# Side-chain preferences of a minibinder against a Microbacterium polyketide cyclase family protein

The surface that the binder covers is a stretch of β-strands and adjoining loops on a Microbacterium protein of the polyketide cyclase / dehydrase and lipid transport family. It mixes small hydrophobic and polar side chains and is bordered on one side by acidic residues.

Target sequence: MISTMDAVVDIDRPVDEVYRRWTDFDDLPDLLPSVERVERVDDDVTHWDARVGGLRRSFYATTVEEIPNQQISWTSDTGRQHNGIVMFTRLTSDRTRLELRLAWVPESFLERTGARLGIDRQIAERDLARFTQRVEDAPAIEPPVPW

Starting sequence of the 76-residue minibinder: NDLDEILGPRVLEFGLIFIFRLVREAGVEREEAKAIAREIYSALMDDLRRRGEDSITYRDFLDFVAREFRRIKARQ

In silico complex, binder last:
């Protein structure tokens, strides 16, 4: 049995700006309270140090698909297999919907029960709320002068 | 895992990832596995849409992936 979780925020910034902030791994620990460190290890592999419910977790994430300004999907096989999709939808020229979808392949009954109890959902919702606040509070990025 | 388990639309959103992992387990290099998984997933979703279905059993999913993988490798 596969467990899933969704978290959604709407952000008052253009989709390209939201996508850029999400993919700036040097900045992510300041934007996502559960993330302590992200390091690029290969073109499609990152290493994450996170704190979830007071417990430190480390894992590698392999990007499976990236469609700029639309979607990133990944998988992790360090420990329990977990999978993620983040989607970016342009609602208006100045407003973006970000949807985080996670799925787990449980190895034991306890792991299945934990995923269904939604602890990761509460943490994800808090992280996304902070991300939204920080992105909306940042000054708008002006496009470069083309000449 | 129960082969009769139904993979509904929400789970099938992760289908590309699941296929990627199956192709990787067959020993295919990471970048080639992404390309193969993309092709198989597209074929699966097109097949389901053509039949008016939005779900598939885990058994039929695995059978579909294996068939498509063999077809793709035979072409190379």
């Amino acid at each position: 049995m596969i467990s899933t979780m969704d978290a959604v925020v709407d952000i008052d910034r253009p989709v390209d700006e939201v996508y850029r902030r999400w993919t700036d791994f040097d900045d992510l620990p300041d934007l996502l309270p559960s993330v302590e460190r992200v390091e690029r290890v290969d073109d499609d592999v990152t290493h994450w140090d996170a704190r979830v419910g007071g417990l430190r977790r480390s894992f590698y994430a392999t990007t499976v698909e990236e469609i700029p300004n639309q979607q990133i999907s990944w998988t992790s096989d360090t420990g329990r297999q977990h999978n993620g999709i983040v989607m970016f939808t342009r609602l208006t020229s100045d407003r973006t919907r970000l949807e985080l979808r996670l799925a787990w392949v449980p190895e034991s009954f306890l792991e299945r029960t934990g995923a269904r109890l939604g602890i990761d959902r509460q943490i994800a919702e808090r992280d996304l709320a902070r991300f939204t606040q920080r992105v909306e509070d940042a000054p708008a990025i002006e496009p470069p002068v083309p000449w | 895992n129960d082969l009769d388990e139904i993979l509904g639309p929400r789970v099938l959103e992760f289908g590309l990832i699941f296929i990627f992992r199956l192709v990787r387990e067959a020993g295919v290099e990471r970048e080639e596995a992404k390309a193969i998984a993309r092709e198989i997933y597209s074929a699966l979703m097109d097949d389901l849409r053509r039949r008016g279905e939005d779900s598939i059993t885990y058994r039929d999913f695995l059978d579909f992936v294996a068939r498509e993988f063999r077809r793709i490798k035979a072409r190379q």

All structures and outcomes described here are computed predictions, and no binding has been measured.

In the starting design, the binder's first helix lays Phe14, Leu16, Ile17 and Phe20 across the strands. Its second helix presents Arg30, Lys34 and Arg38 to the acidic border formed by target Asp42, Asp44 and Glu65. Each trial edits the best design so far, called the working design, and is compared with it.

## The first helix and the patch around target Val64

The thing to know about L16Y/F20Y is that it is predicted to weaken the interaction greatly. Binder Leu16 originally rests against target Val64 and Glu65, and Phe20 covers target Thr62, Val64 and Thr75. With both tyrosines present, the binder can no longer be placed reliably. Added bulk or a poorly accommodated hydroxyl could be responsible, and the starting design stays.

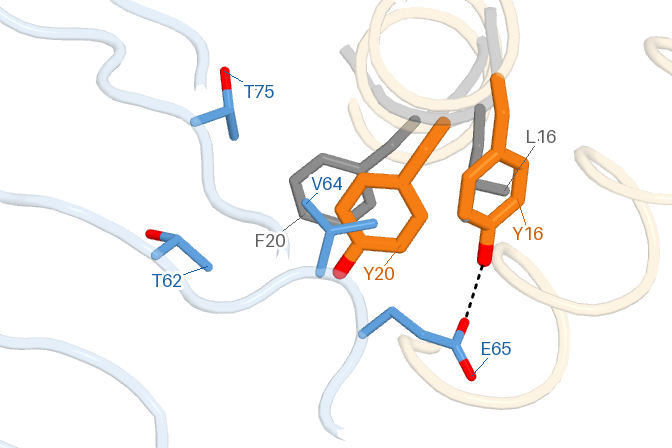
L16Y/F20Y beside target Thr62, Val64, Glu65 and Thr75, with old side chains in gray, new ones in orange and target residues in blue. Throughout, dashed lines are the polar contacts of just the one model drawn; only those that persist from model to model count as bonds in the text.

With N1L/F20Y installed, the design is predicted to be a better binder. Binder Asn1 hydrogen-bonds to the backbone of target Met1, whereas Leu1 lies against both Met1 and Ile2, a plausible hydrophobic match. Binder Tyr20 retains target Val64 and Thr75 but gives up Thr62. Both edits enter the working design, and the tolerance of Tyr20 points to L16Y as the likelier problem in the previous trial.

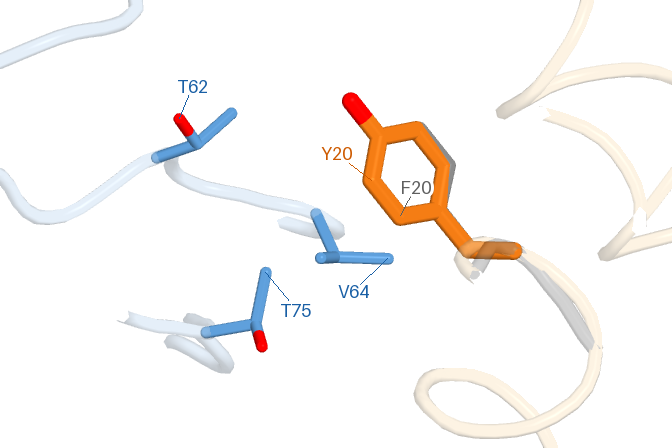
F20Y with target Thr62, Val64 and Thr75.

Once R10E/Y20F is introduced, modelled binding becomes neither appreciably tighter nor weaker. The salt bridge from binder Arg10 to target Asp6 disappears, leaving Glu10 grazing target Thr4, while Phe20 recovers target Thr62. Unless the effects cancel, the salt bridge is dispensable and either ring serves at position 20. The working design keeps Arg10 and Tyr20.

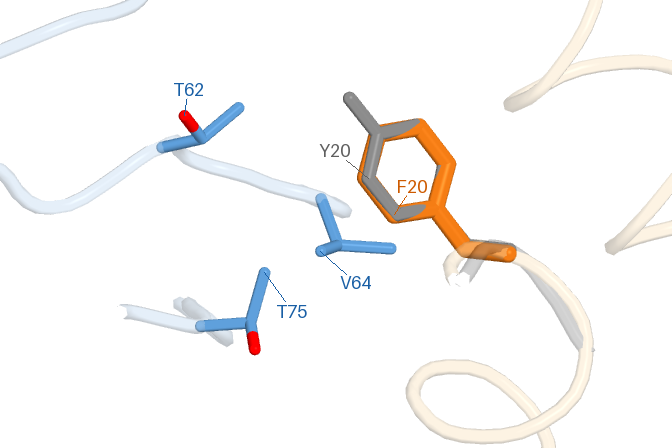
Y20F with target Thr62, Val64 and Thr75.

## The central strands and the acidic border

For the I17P/R30K variant, we would expect binding far weaker than the working design's. Binder Ile17 sits among target Val64, Ser73 and Asn83, and Arg30 pairs with target Asp42 and Asp44. The variant has no dependable bound arrangement and is set aside. Lysine preserves the charge, whereas proline removes a backbone hydrogen bond within a helix, making I17P the more probable cause.

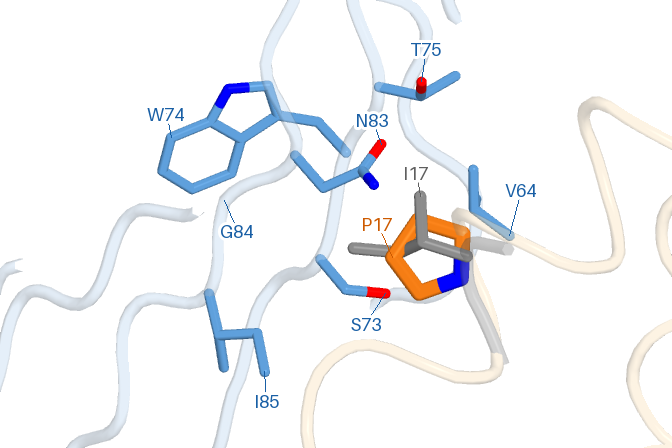
I17P among target residues including Val64, Ser73 and Asn83.

L16V/K34E sharply weakens the predicted interaction and is not retained. Binder Lys34 forms a salt bridge with target Asp44, hydrogen-bonds to the Thr63 backbone and leans on Val64. Glu34 loses both polar interactions and brings a negative charge close to target Glu65, which probably repels it. The shorter Val16 no longer reaches target Val64. Binder Leu1, Phe18 and Tyr20 also lose contacts, suggesting that the disturbance spreads across the interface.

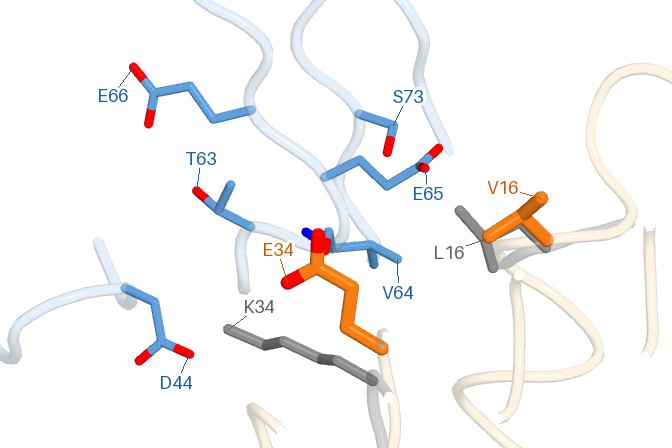
L16V/K34E near target Asp44, Thr63, Val64 and Glu65.

With F18T/Y20S in place, the design is expected to be a far poorer binder. Binder Phe18 normally touches target Ile2, and Tyr20 covers target Val64 and Thr75. Small polar replacements presumably leave these surfaces uncovered, and no trustworthy complex emerges. The trial does not distinguish the two losses, and both rings stay.

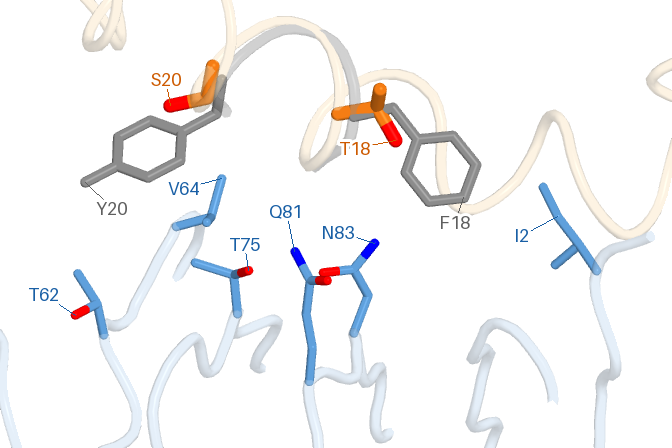
F18T/Y20S with target Ile2, Val64, Thr75 and their neighbours.

## The target's amino terminus and the region around its Thr75

Once E5V/R21H is introduced, predicted binding becomes weaker. In the working design, binder Glu5 contacts target Met1 and hydrogen-bonds to its backbone. Val5 makes no lasting contact, and binder Leu1 also leaves target Met1 and Ile2. His21 keeps the hydrogen bond of Arg21 to target Thr75 and meets Arg80, but loses the Asp77 salt bridge and the Gln81 contact. A new salt bridge from binder Glu25 to target Arg80 apparently does not compensate, and neither edit is kept.

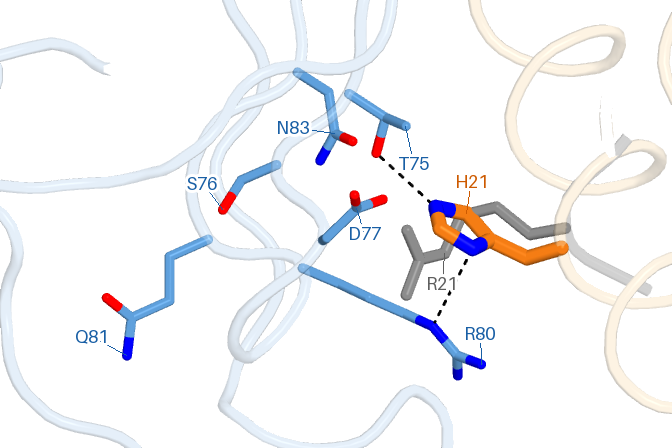
R21H near target Thr75, Asp77, Arg80 and Gln81.

For V11I/E31Q, we would expect stronger binding than the working design offers. Binder Val11 only brushes target Ile2 and Thr4, while the larger Ile11 settles against Ile2. On the second helix, Glu31 holds a negative charge near target Asp44, and neutral Gln31 replaces that unfavourable pairing with a hydrogen bond. Either change could explain the gain, and both are carried forward.

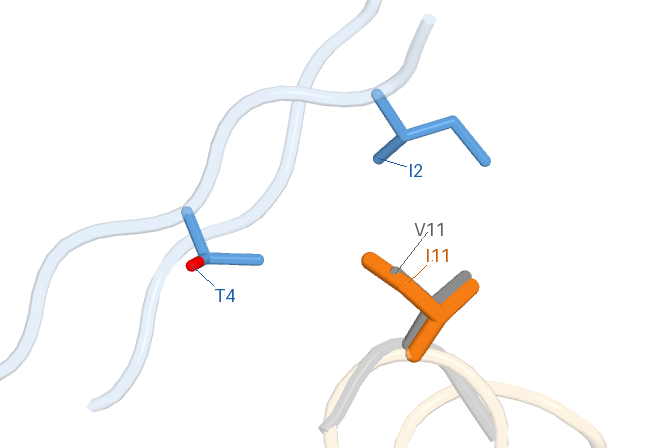
V11I beside target Ile2 and Thr4.

The main point about R21T/K34W is that it severely weakens the modelled interaction. Binder Arg21 engages target Thr75, Asp77 and Gln81, and Lys34 engages target Asp44, Thr63 and Val64, but the variant cannot be positioned with confidence. Tryptophan is bulky and cannot form a salt bridge, while threonine suits helices poorly, so both may contribute. The working design is unchanged.

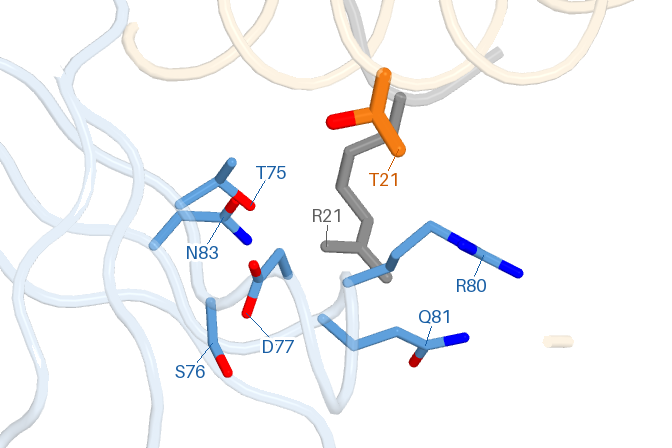
R21T near target Thr75, Asp77 and Gln81.

## The strands around target Asn83

With F14H/L16Y installed, the design is predicted to be a much inferior binder. Binder Phe14 spans two target strands, from Asn83 to Ile85 and from Arg101 to Ala103, and the smaller, more polar histidine probably fills this site poorly. No reliable complex is obtained. Because L16Y has already accompanied such a result, the loss cannot be assigned to His14, and both edits are dropped.

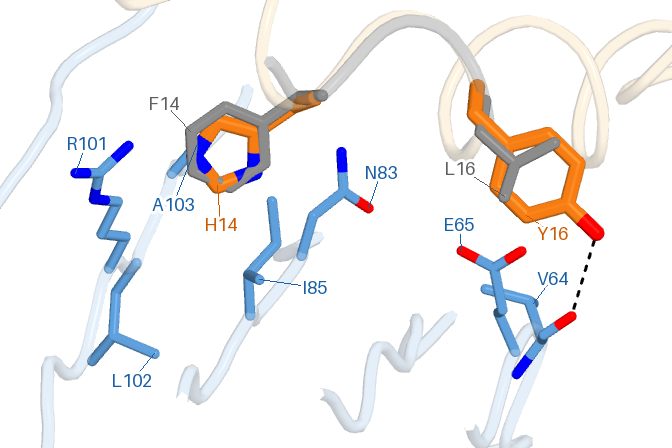
F14H/L16Y with target residues including Val64, Glu65, Ile85 and Arg101.

Once I17H/Y20L is introduced, the design becomes a far weaker binder in the prediction and is discarded. Binder His17 leaves target Ser73, reaches Ile85 and hydrogen-bonds to the backbones of Trp74 and Gly84. Leu20 holds target Val64 but loses Thr75. Although binder Arg30 and Arg38 gain contacts, Arg21 parts from target Asp77 and Lys34 from target Val64. The new hydrogen bonds may not repay the burial of a polar ring and the loss of aromatic cover.

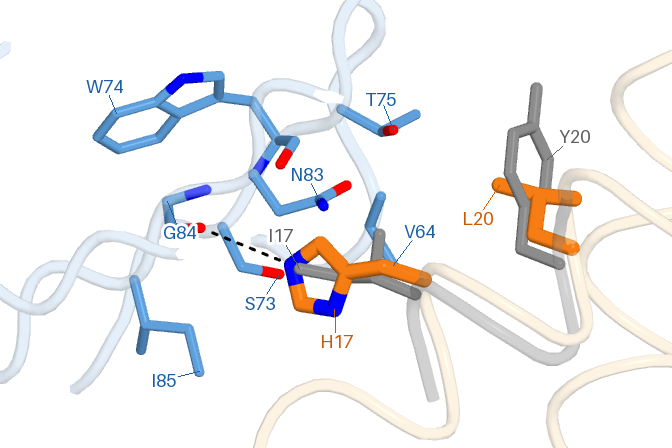
I17H/Y20L among target Val64, Trp74, Thr75, Gly84 and neighbouring residues.

For the I11Y/F18N variant, expected binding falls below the working design's. Binder Tyr11 touches target Ile2 as Ile11 does, but Asn18 exchanges the phenylalanine's contact with Ile2 for a hydrogen bond to target Asn83. Binder Leu1 also loses target Met1. Reduced hydrophobic cover of the target's amino terminus is a reasonable explanation, and Ile11 and Phe18 stay.

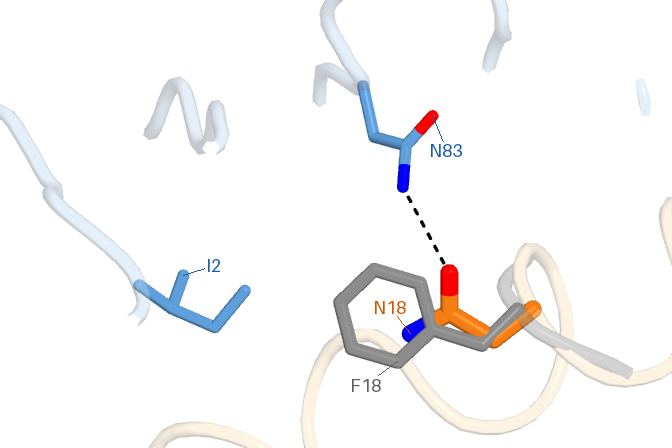
F18N with target Ile2 and Asn83.

I17V/R30M is predicted to weaken the interaction greatly, so neither edit is adopted. Binder Val17 keeps target Val64 and Asn83 and trades Ser73 for Trp74 and Thr75. Met30 lies against target Val45 and Thr62, but forfeits the arginine's salt bridges to Asp42 and Asp44. Losing that charge is the more conspicuous chemical change, although the smaller valine may also fit less well.

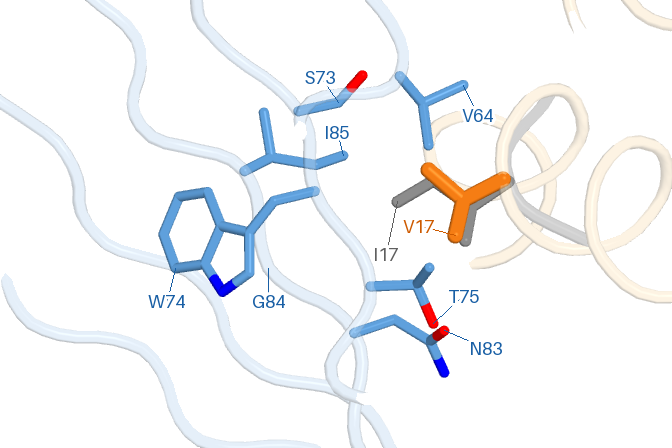
I17V among target Val64, Ser73, Trp74, Thr75 and Asn83.

## The binder's loops and the face of its first helix

With R21N/E53L installed, the design is expected to prove a superior binder, and it becomes the working design. Binder Asn21 preserves the hydrogen bond to target Thr75 while giving up the arginine's contacts with Asp77 and Gln81. Binder position 53 lies in a loop and has no persistent contact with the target before or after the edit. The contacts do not explain this improvement.

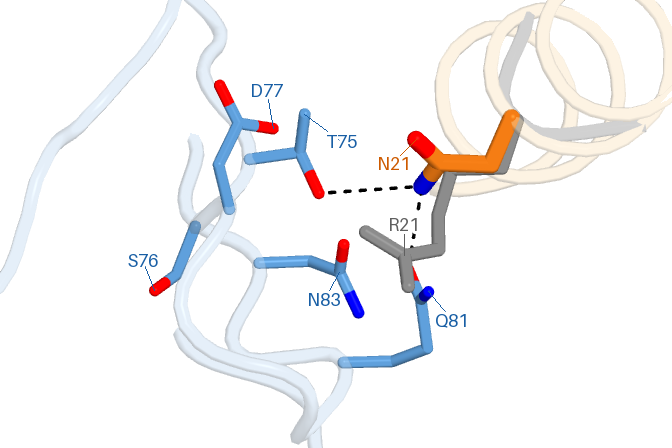
R21N near target Thr75, Asp77 and Gln81.

Once E5V/I17E is introduced, computed binding weakens. Binder Val5 loses the hydrogen bonds that Glu5 now makes to the backbones of target Met1 and Ile2. Glu17 retains the isoleucine's neighbours and adds a hydrogen bond to target Ser73, but holding a carboxylate against Val64 probably carries a desolvation cost. Either edit could account for the decline, and neither is kept.

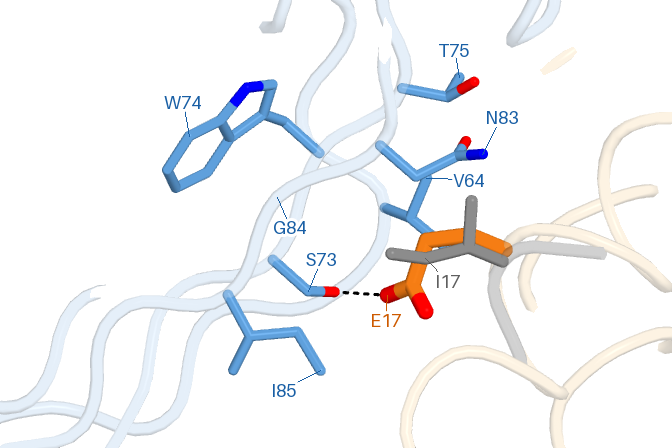
I17E with target Val64, Ser73, Asn83 and nearby residues.

For E5R/N21E, we would expect much weaker binding than for the working design, which stays as it is. Binder Arg5 only skims target Met1 and Ile2, without the hydrogen bonds of Glu5. Glu21 still hydrogen-bonds to target Thr75, so that bond alone does not secure a favourable result. Its charge may be unwelcome near target Asp77, the earlier partner of Arg21, although this is only an inference.

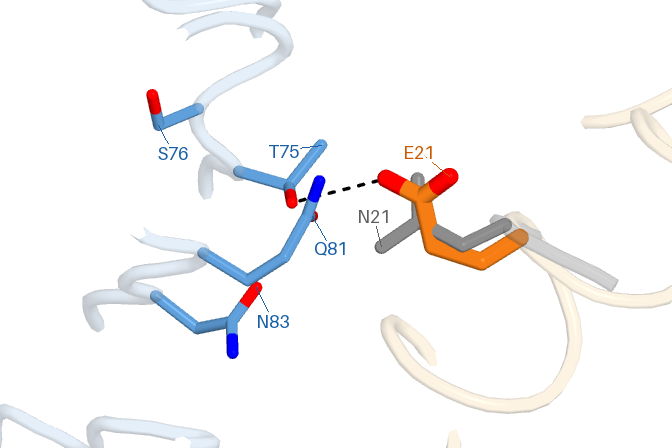
N21E near target Thr75, Ser76, Gln81 and Asn83.

The predicted effect of F14Y/K34R is a weaker interaction, and the pair is not carried forward. Binder Tyr14 gains a hydrogen bond to the backbone of target Leu102 but loses Asn83 and Gly84. Arg34 keeps the salt bridge to target Asp44 but not the bond to the Thr63 backbone. In addition, binder Gln31 loses its hydrogen bond, and Arg10 approaches the like charge of target Arg101. Even conservative edits thus appear able to disturb the fit.

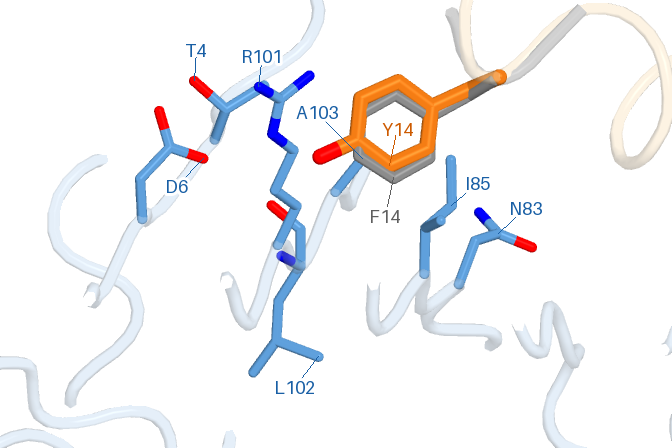
F14Y among target Asn83, Ile85, Arg101, Leu102 and Ala103.

With L7V/Y20W in place, the design is predicted to be a far inferior binder and is not adopted. Binder Leu7, in a loop, has only a glancing contact with target Ile2, and Val7 has no stable one. Binder Glu5 also loses its hydrogen bond to the Ile2 backbone. Trp20 covers target Thr62, Val64 and Thr75, as phenylalanine does. A shifted loop or an oversized ring might be responsible, but the contacts hardly explain so large a loss.

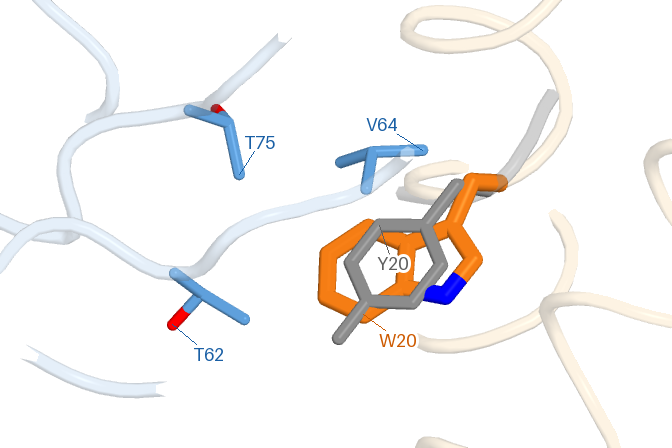
Y20W with target Thr62, Val64 and Thr75.

## The interface as a whole

The best design overall carries N1L/V11I/F20Y/R21N/E31Q/E53L. It is predicted to bind far better than the starting design, and its interface is modelled with confidence.

Final sequence: LDLDEILGPRILEFGLIFIYNLVREAGVERQEAKAIAREIYSALMDDLRRRGLDSITYRDFLDFVAREFRRIKARQ

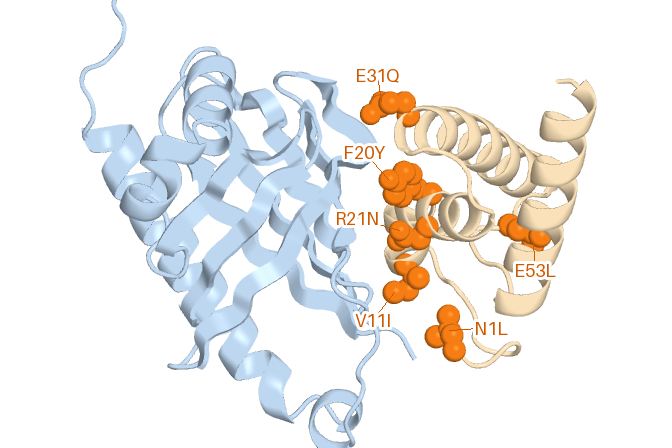
The whole final complex, with the target in pale blue, the binder in pale orange and side chains that differ from the start as orange spheres.

Because every trial pairs two edits, preferences at single positions remain inferences. At the centre of the interface, the predictions favour a hydrophobic helical face made of binder Phe14, Leu16, Ile17 and either tyrosine or phenylalanine at position 20. Around target Met1 and Ile2, they favour nonpolar cover from binder Leu1, Ile11 and Phe18, with Glu5 hydrogen-bonding to the target backbone. Along the acidic border, they favour positively charged Arg30 and Lys34 with neutral Gln31 on the binder. Asn21 provides a small, neutral partner for target Thr75. The salt bridges from binder Glu13 to target Arg101 and from binder Arg38 to target Glu65 are present in the best design but untested.

The predictions disfavour acidic binder residues facing the acidic border, loss of positive charge at positions 30 and 34, and proline within the first helix. Variants also fare worse with tyrosine or valine at 16, more polar residues at 14, 17 or 18, or serine, leucine or tryptophan at 20. Several of these gain hydrogen bonds, which suggests that close hydrophobic fit matters more than added polar contacts in the middle of this surface.